A phenylalanine sits in a β-strand at the heart of this site, with a tyrosine and two arginines on the loops around it. The target is Excise, a protein from an unclassified member of the Caudoviricetes, and the binder is a nanobody. All structures and binding changes described here come from computation, not from experiment.

Target sequence: MTVKQAVRYMTSEDVAESLGTTPKNVRNKAVEYVQTQGRRGLRGFQTGPKGRWRFRPSDVEAFAEGRLVK

Starting nanobody: EVQLVESGGGLVQAGDSLRLSCTASGRTISTSIVAWFRQAPGKEREFVSVIYPDFEYTDYADSVRGRFSISADSAKNTVYLQMNSLKPEDTAVYYCAVADPRKAYIGYAAKDYDHWGQGTQVTVSS

The two are predicted to dock like this:
Amino acid sequence: MTVKQAVRYMTSEDVAESLGTTPKNVRNKAVEYVQTQGRRGLRGFQTGPKGRWRFRPSDVEAFAEGRLVK
Amino acid sequence: EVQLVESGGGLVQAGDSLRLSCTASGRTISTSIVAWFRQAPGKEREFVSVIYPDFEYTDYADSVRGRFSISADSAKNTVYLQMNSLKPEDTAVYYCAVADPRKAYIGYAAKDYDHWGQGTQVTVSS
């Protein structure tokens, strides 16, 4: 049986609140992930080149634990 | 080298269903942004649907929303486009495309995609 799970994304603001930082810092970490090809930063994606950032809770958790997300 | 091969096109009647496949080599689709575009004669390529499998993100052009469904099978490195309730205006060559891995944004324009398949023809007769 395949159970469809609702995907919940966090915004930069949600992440900032969770990590005790600013939305700007969160977005900077997202850009860092792209620029370093996953070696540093927080994995996320945008809906368009200037769209809002979206983050998975699991990736945010991995970032908070000091792990690189693939 | 990256290669994308579409299949599953054909000639069908209005109201029929078809399932298109896009199999990739040289790129892992589960970590990629993959889209379907279509091009009718005399028109520009237009966005149909997009999937980012690792994020479980999908989106659709308004003209196909509710009728088409995009999915991925990571084990087969394949993206599918299930097309239901087909209409004559869906007649086009359908292309799959994959974005550069250094892009982290969902692209809705053809220029946002770096590698393209050869296309598969879908013809819907009334």

Residues are numbered sequentially along each chain, not by an antibody scheme. That central phenylalanine is the target's Phe45. The nanobody surrounds it with Tyr52, Phe55 and Tyr57 from CDR2 and Ile106 from CDR3, while the CDR3 backbone hydrogen-bonds to the target's Gln46 and Gly48. Every mutation below is in the nanobody, and the starting design is the first running best.

## Trial 1: Y52L and I106V

With Y52L in CDR2 and I106V in CDR3, predicted affinity increases. Both smaller side chains still rest against the target's Phe45. Val106 gives up the target's Thr47 but keeps its backbone hydrogen bonds, and the nanobody's Glu56 gains one to the target's Tyr9. Compact aliphatic groups may fit well here, though neither mutation can claim the credit alone. Both carry forward.

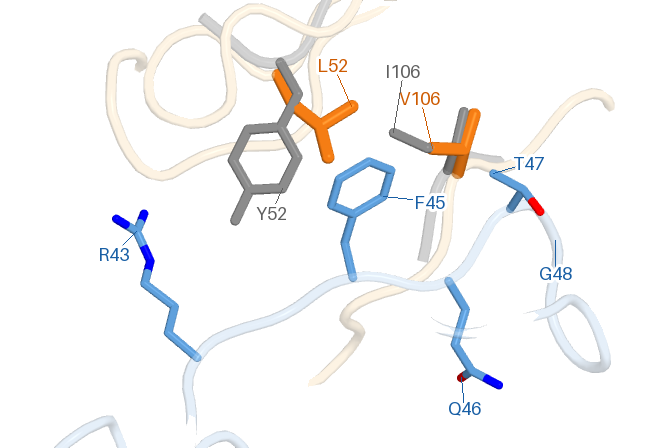
Y52L and I106V near the target's Phe45, Gln46 and Gly48, with old side chains gray, new ones orange and target residues blue. Only one of the repeated predictions is pictured each time, with dashes for its possible hydrogen bonds; some don't hold up in repeat predictions, and the text doesn't count them.

## Trial 2: Y105H

The CDR3 mutation Y105H is predicted to bind more weakly. Tyrosine lies against the target's Gln46, Gly48 and Pro49. Histidine contacts Gln46, Thr47 and Gly51 instead, and hydrogen-bonds to the Gly48 backbone, while the nanobody's Val106 loses its own bond to Gly48. In this setting, the exchange apparently does not pay.

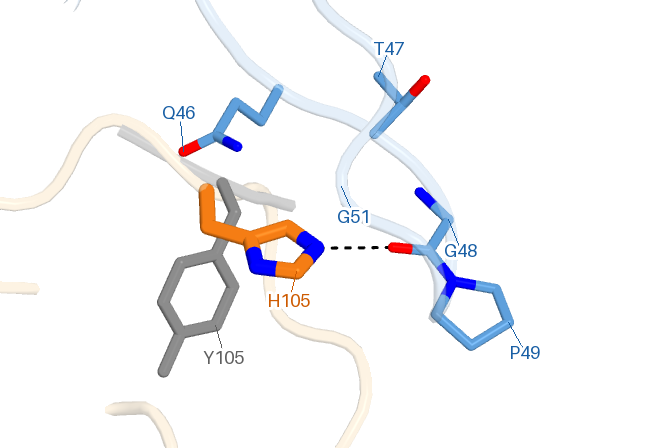
Y105H beside the target's Gln46, Thr47, Gly48, Pro49 and Gly51.

## Trial 3: L52W

L52W lowers predicted affinity. Tryptophan touches the target's Phe45 just as leucine does, but the nanobody's Asp54 stops packing against the target's Arg43. The bulky ring may nudge CDR2 out of its preferred position.

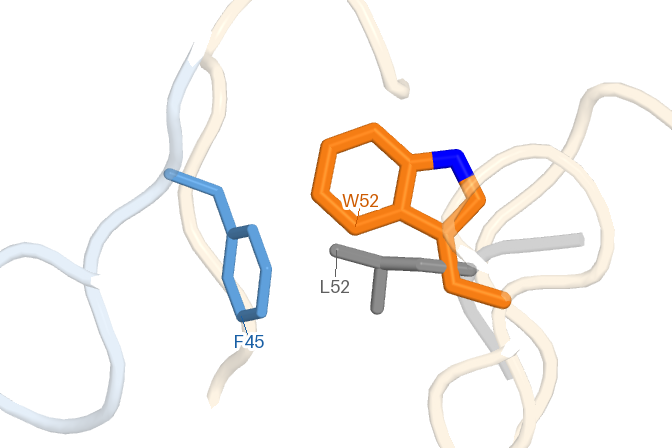
L52W next to the target's Phe45.

## Trial 4: L52S, F55V, E56V and V106I

Combining L52S, F55V, E56V and V106I sharply decreases predicted affinity, and no reliable binding mode emerges. In the running best, Phe55 spreads across the target's Arg43, Gly44, Phe45 and Arg56. Valine probably cannot span that surface, and serine offers Phe45 little nonpolar cover, but the individual effects cannot be separated.

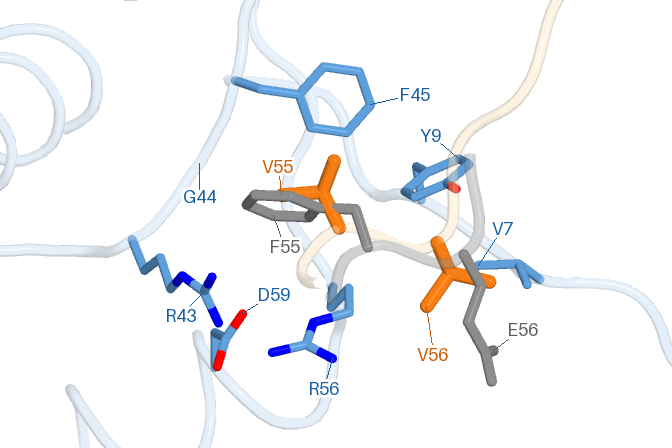
F55V and E56V, overlaid on the earlier pose, near the target's Val7, Tyr9, Phe45 and Arg56.

## Trial 5: Y57I and A104I

The pair Y57I and A104I is predicted to bind much more weakly, with no dependable placement on the target. The nanobody's Tyr57 normally contacts the target's Tyr9 and Phe45, while Ala104 tucks against Trp53 and pairs its backbone with Gln46. Losing the flat ring could hurt, as could forcing a branched side chain into alanine's place.

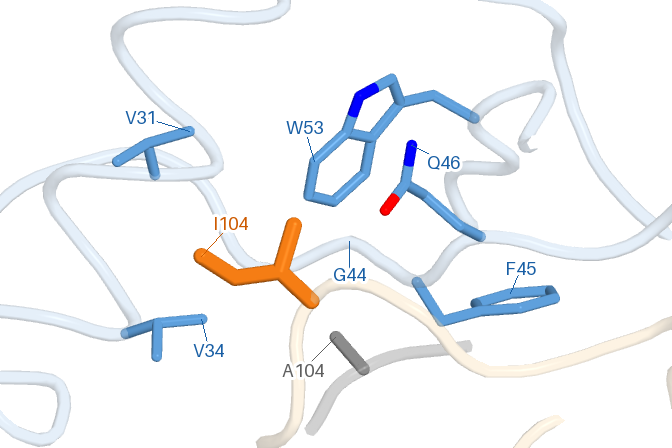
A104I among the target's Val34, Phe45, Gln46 and Trp53.

## Trial 6: F55I and Y57K

Predicted affinity falls steeply with F55I and Y57K, and the modelled complex becomes uncertain. Both mutations remove rings that cover the target's Phe45. Lysine also brings positive charge toward a site already holding Arg43 and Arg56, which may add to the cost.

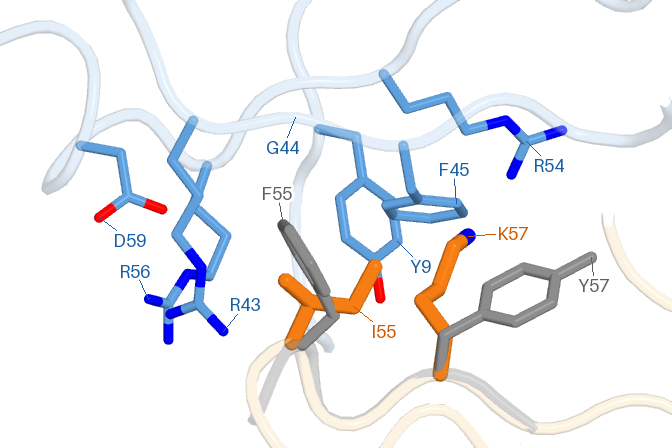
F55I and Y57K, placed on the earlier pose, with the target's Tyr9, Arg43, Phe45 and Arg56.

## Trial 7: L52R

L52R alone produces a large drop in predicted affinity. Leucine gives the target's Phe45 a nonpolar partner, whereas the arginine variant finds no convincing pose. A long, charged side chain is probably hard to bury against that ring.

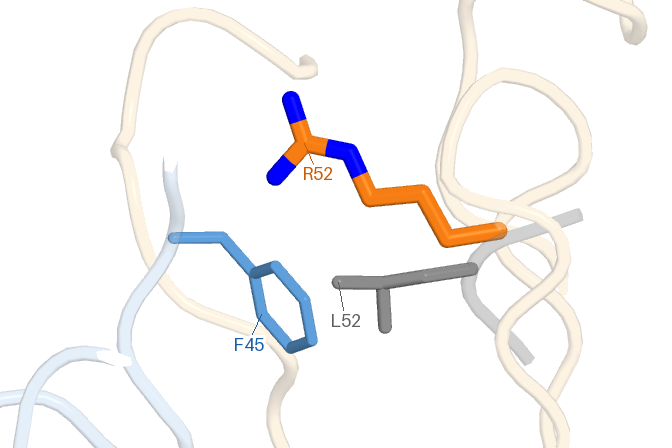
L52R beside the target's Phe45.

## Trial 8: L52P, E56D, R102K and V106L

A variant carrying L52P, E56D, R102K and V106L is predicted to bind far more weakly. Its position on the target is unresolved, so new contacts cannot be read. Proline is a plausible culprit, since it constrains the CDR2 backbone and replaces a partner of the target's Phe45. The nanobody's Arg102 only grazes the target's Val34, so it has little contact to lose.

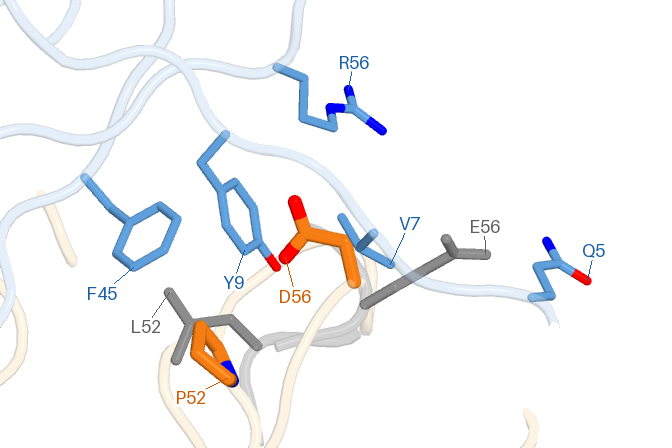
E56D and L52P, superimposed on the earlier pose, near the target's Val7, Tyr9, Phe45 and Arg56.

## Trial 9: L52A, D54Y, Y105G and V106S

Together, L52A, D54Y, Y105G and V106S greatly reduce predicted affinity and leave no trustworthy pose. Tyrosine cannot replace the salt bridge from the nanobody's Asp54 to the target's Arg43. The other mutations strip away side-chain surface that meets the target's Phe45 and Gln46. Any of these losses could contribute.

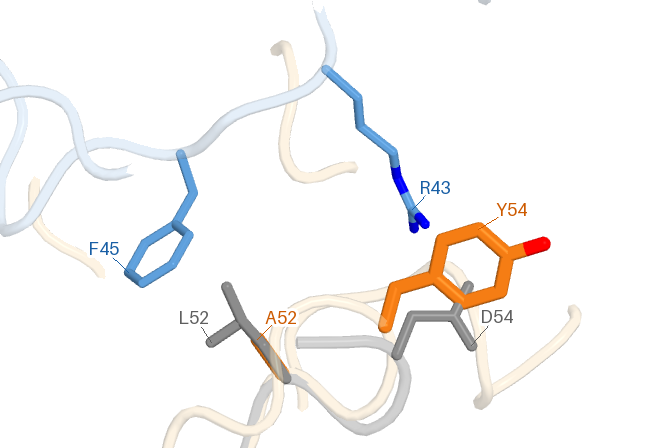
D54Y and L52A, laid over the earlier pose, with the target's Arg43 and Phe45.

## Trial 10: Y57F, R102L, Y105H and V106I

With Y57F, R102L, Y105H and V106I, the nanobody is predicted to bind more tightly. Phe57 keeps the target's Phe45 but lets go of Tyr9, and Leu102 picks up the target's Gln35. His105 makes the same contacts as in trial 2. Ile106 holds the target's Phe45 and Gln46 without the Gly48 bond, and the nanobody's Glu56 loses its bond to Tyr9.

Histidine was unfavorable alone, so either its neighbors change its value or the other mutations outweigh its cost. All four enter the running best.

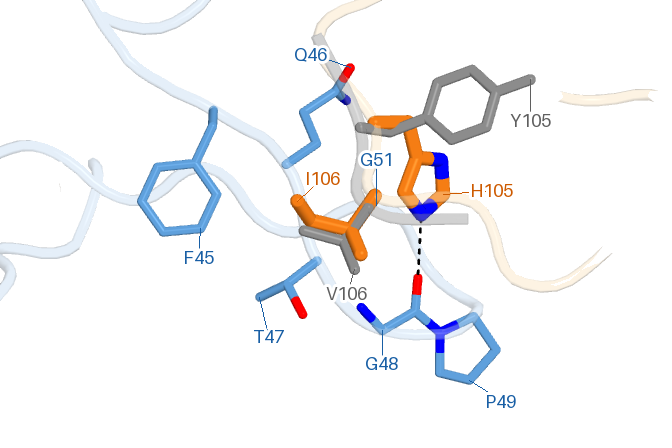
Y105H and V106I along the target's Phe45, Gln46, Thr47, Gly48 and Gly51.

## Trial 11: D54E, F55Q, E56D and P101V

Predicted affinity decreases greatly with D54E, F55Q, E56D and P101V, and the pose is no longer well defined. The acidic swaps preserve charge but alter reach, which could disturb the salt bridge to the target's Arg43. Glutamine also puts a polar group where phenylalanine covered the target's Phe45. The nanobody's Pro101 scarcely meets the target, though it may shape CDR3.

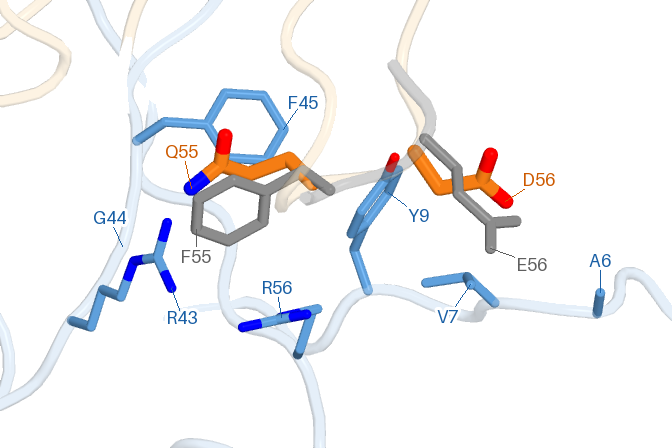
F55Q and E56D, set on the earlier pose, near the target's Val7, Tyr9, Phe45 and Arg56.

## Trial 12: F57Y and A104S

F57Y with A104S is predicted to bind much more weakly. Locally, both look productive: Tyr57 regains the target's Tyr9, and Ser104 adds contact with Val34 and a hydrogen bond to Gln46. However, the nanobody's His105 loses the target's Thr47, Gly51 and Gly48. Serine may shift CDR3, although these contacts do not fully explain so large a drop.

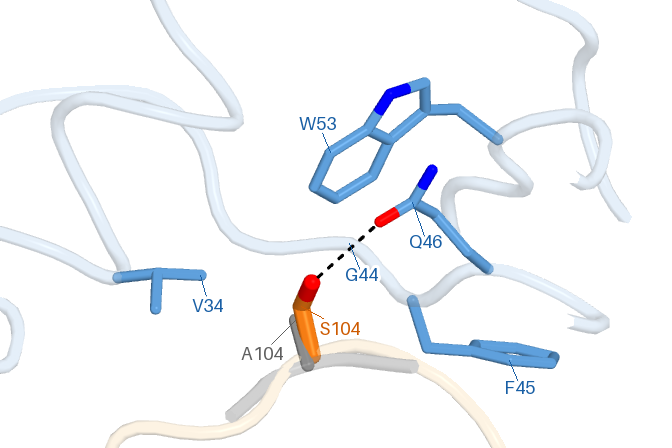
A104S beside the target's Val34, Gln46 and Trp53.

## Trial 13: P53V, L102R, H105Y and I106V

Making P53V, L102R, H105Y and I106V decreases predicted affinity. The CDR3 reversions restore earlier contacts, including Tyr105 against the target's Pro49 and the Val106 bond to Gly48, but sacrifice the contact with Gln35. This hints that the newer CDR3 combination is useful. Position 53 has no lasting target contact with either residue, yet losing proline could also loosen CDR2.

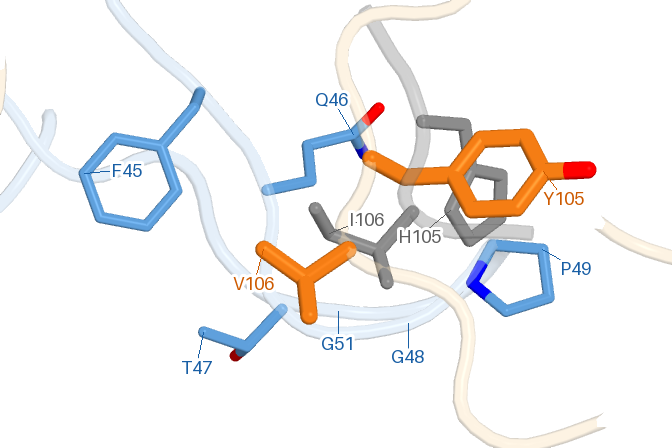
H105Y and I106V near the target's Phe45, Gln46, Gly48 and Pro49.

## Trial 14: F55M

The single CDR2 mutation F55M increases predicted affinity. Methionine retains the packing against the target's Arg43, Gly44, Phe45 and Arg56, along with the backbone hydrogen bond to Tyr9. The nanobody's Glu56 also recovers its bond to Tyr9. A flexible, nonpolar chain may follow this surface better than a rigid ring. Met55 joins the running best.

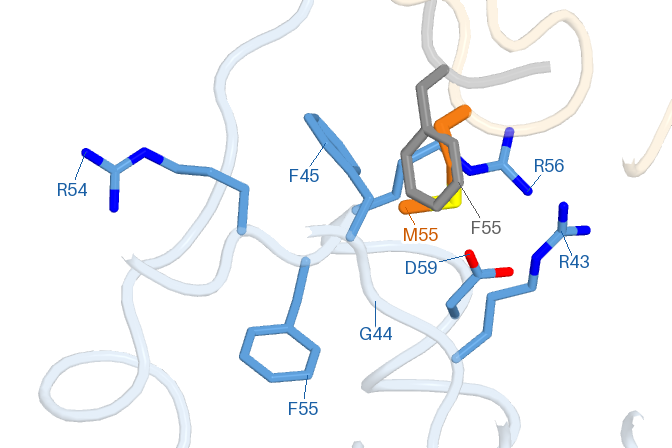
F55M against the target's Arg43, Gly44, Phe45 and Arg56.

## Trial 15: H105D

H105D is predicted to weaken binding greatly, leaving no credible pose. Histidine lies against the target's Gln46, Thr47 and Gly51 and hydrogen-bonds to the Gly48 backbone. Aspartate lacks the ring that both histidine and tyrosine offer, and its negative charge probably suits the nearby backbone carbonyls poorly.

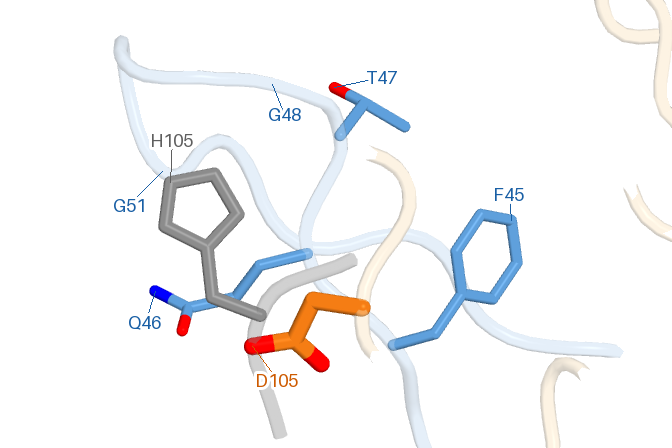
H105D by the target's Gln46, Thr47, Gly48 and Gly51.

## Trial 16: L52M and E56D

Pairing L52M with E56D brings predicted affinity down. Met52 still meets the target's Phe45. Like the glutamate in the running best, Asp56 touches the target's Val7, hydrogen-bonds to Tyr9 and forms a salt bridge with Arg56. The unchanged contacts leave the decrease unexplained.

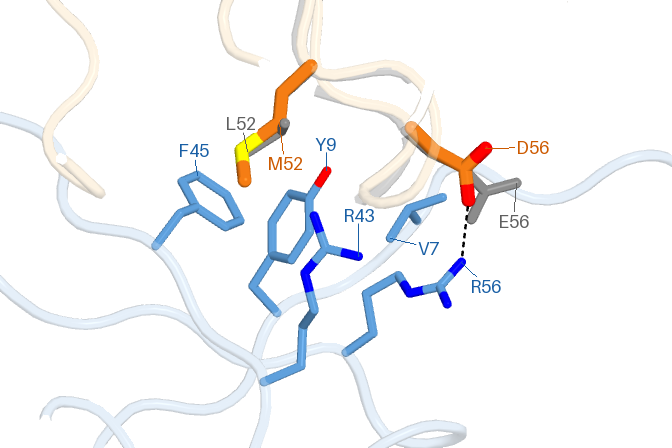
E56D and L52M with the target's Val7, Tyr9, Phe45 and Arg56.

## Trial 17: T31P, D54Q, F57I and A104S

T31P, D54Q, F57I and A104S together are predicted to bind far more weakly, and the complex cannot be placed reliably. Glutamine removes the charge that pairs with the target's Arg43, and isoleucine removes a ring from Phe45. Serine at 104 also featured in the large decrease in trial 12, while Thr31 in CDR1 only brushes the target. No single cause stands out.

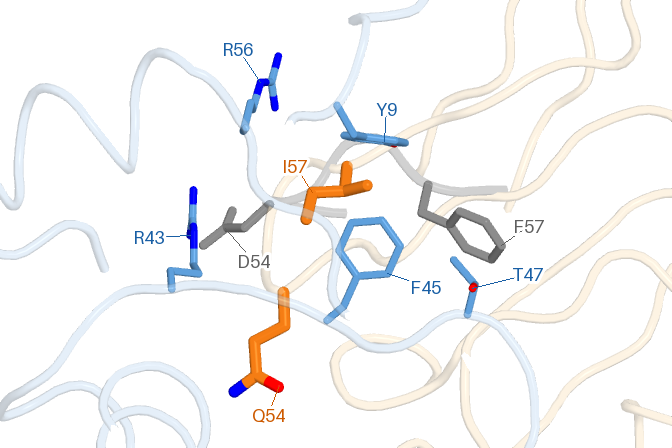
F57I and D54Q near the target's Tyr9, Arg43, Phe45 and Arg56.

## What this target wants

The best design overall comes from trial 14. It differs from the start by Y52L, F55M, Y57F, R102L and Y105H, has a confidently modelled interface and is predicted to bind much more tightly.

Final nanobody: EVQLVESGGGLVQAGDSLRLSCTASGRTISTSIVAWFRQAPGKEREFVSVILPDMEFTDYADSVRGRFSISADSAKNTVYLQMNSLKPEDTAVYYCAVADPLKAHIGYAAKDYDHWGQGTQVTVSS

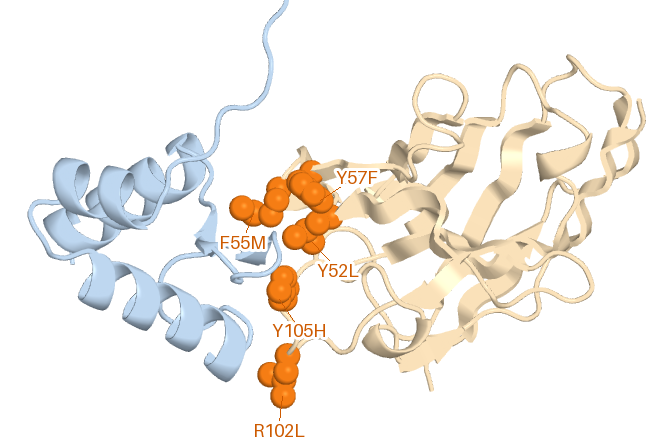
The final complex, with the target pale blue, the nanobody pale orange and side chains that differ from the start as orange spheres.

The predictions favor nonpolar cover around the target's Phe45: leucine at nanobody position 52, methionine at 55, an aromatic ring at 57, and isoleucine or valine at 106. Beside that core, the best design uses Asp54 and Glu56 to pair with the target's Arg43 and Arg56, while the CDR2 backbone hydrogen-bonds to Tyr9.

In CDR3, the predictions favor a small alanine at 104 against the target's Trp53, with the backbone at 104 and 106 bonded to Gln46. Position 105 appears to need a ring, with the choice of histidine or tyrosine possibly depending on its neighbors.

The clearest things to avoid are arginine or tryptophan at 52 and aspartate at 105, each of which lowers predicted affinity on its own. Replacing Asp54 or Ala104, or removing the ring at 57, also looks risky, though that evidence comes only from combined mutations.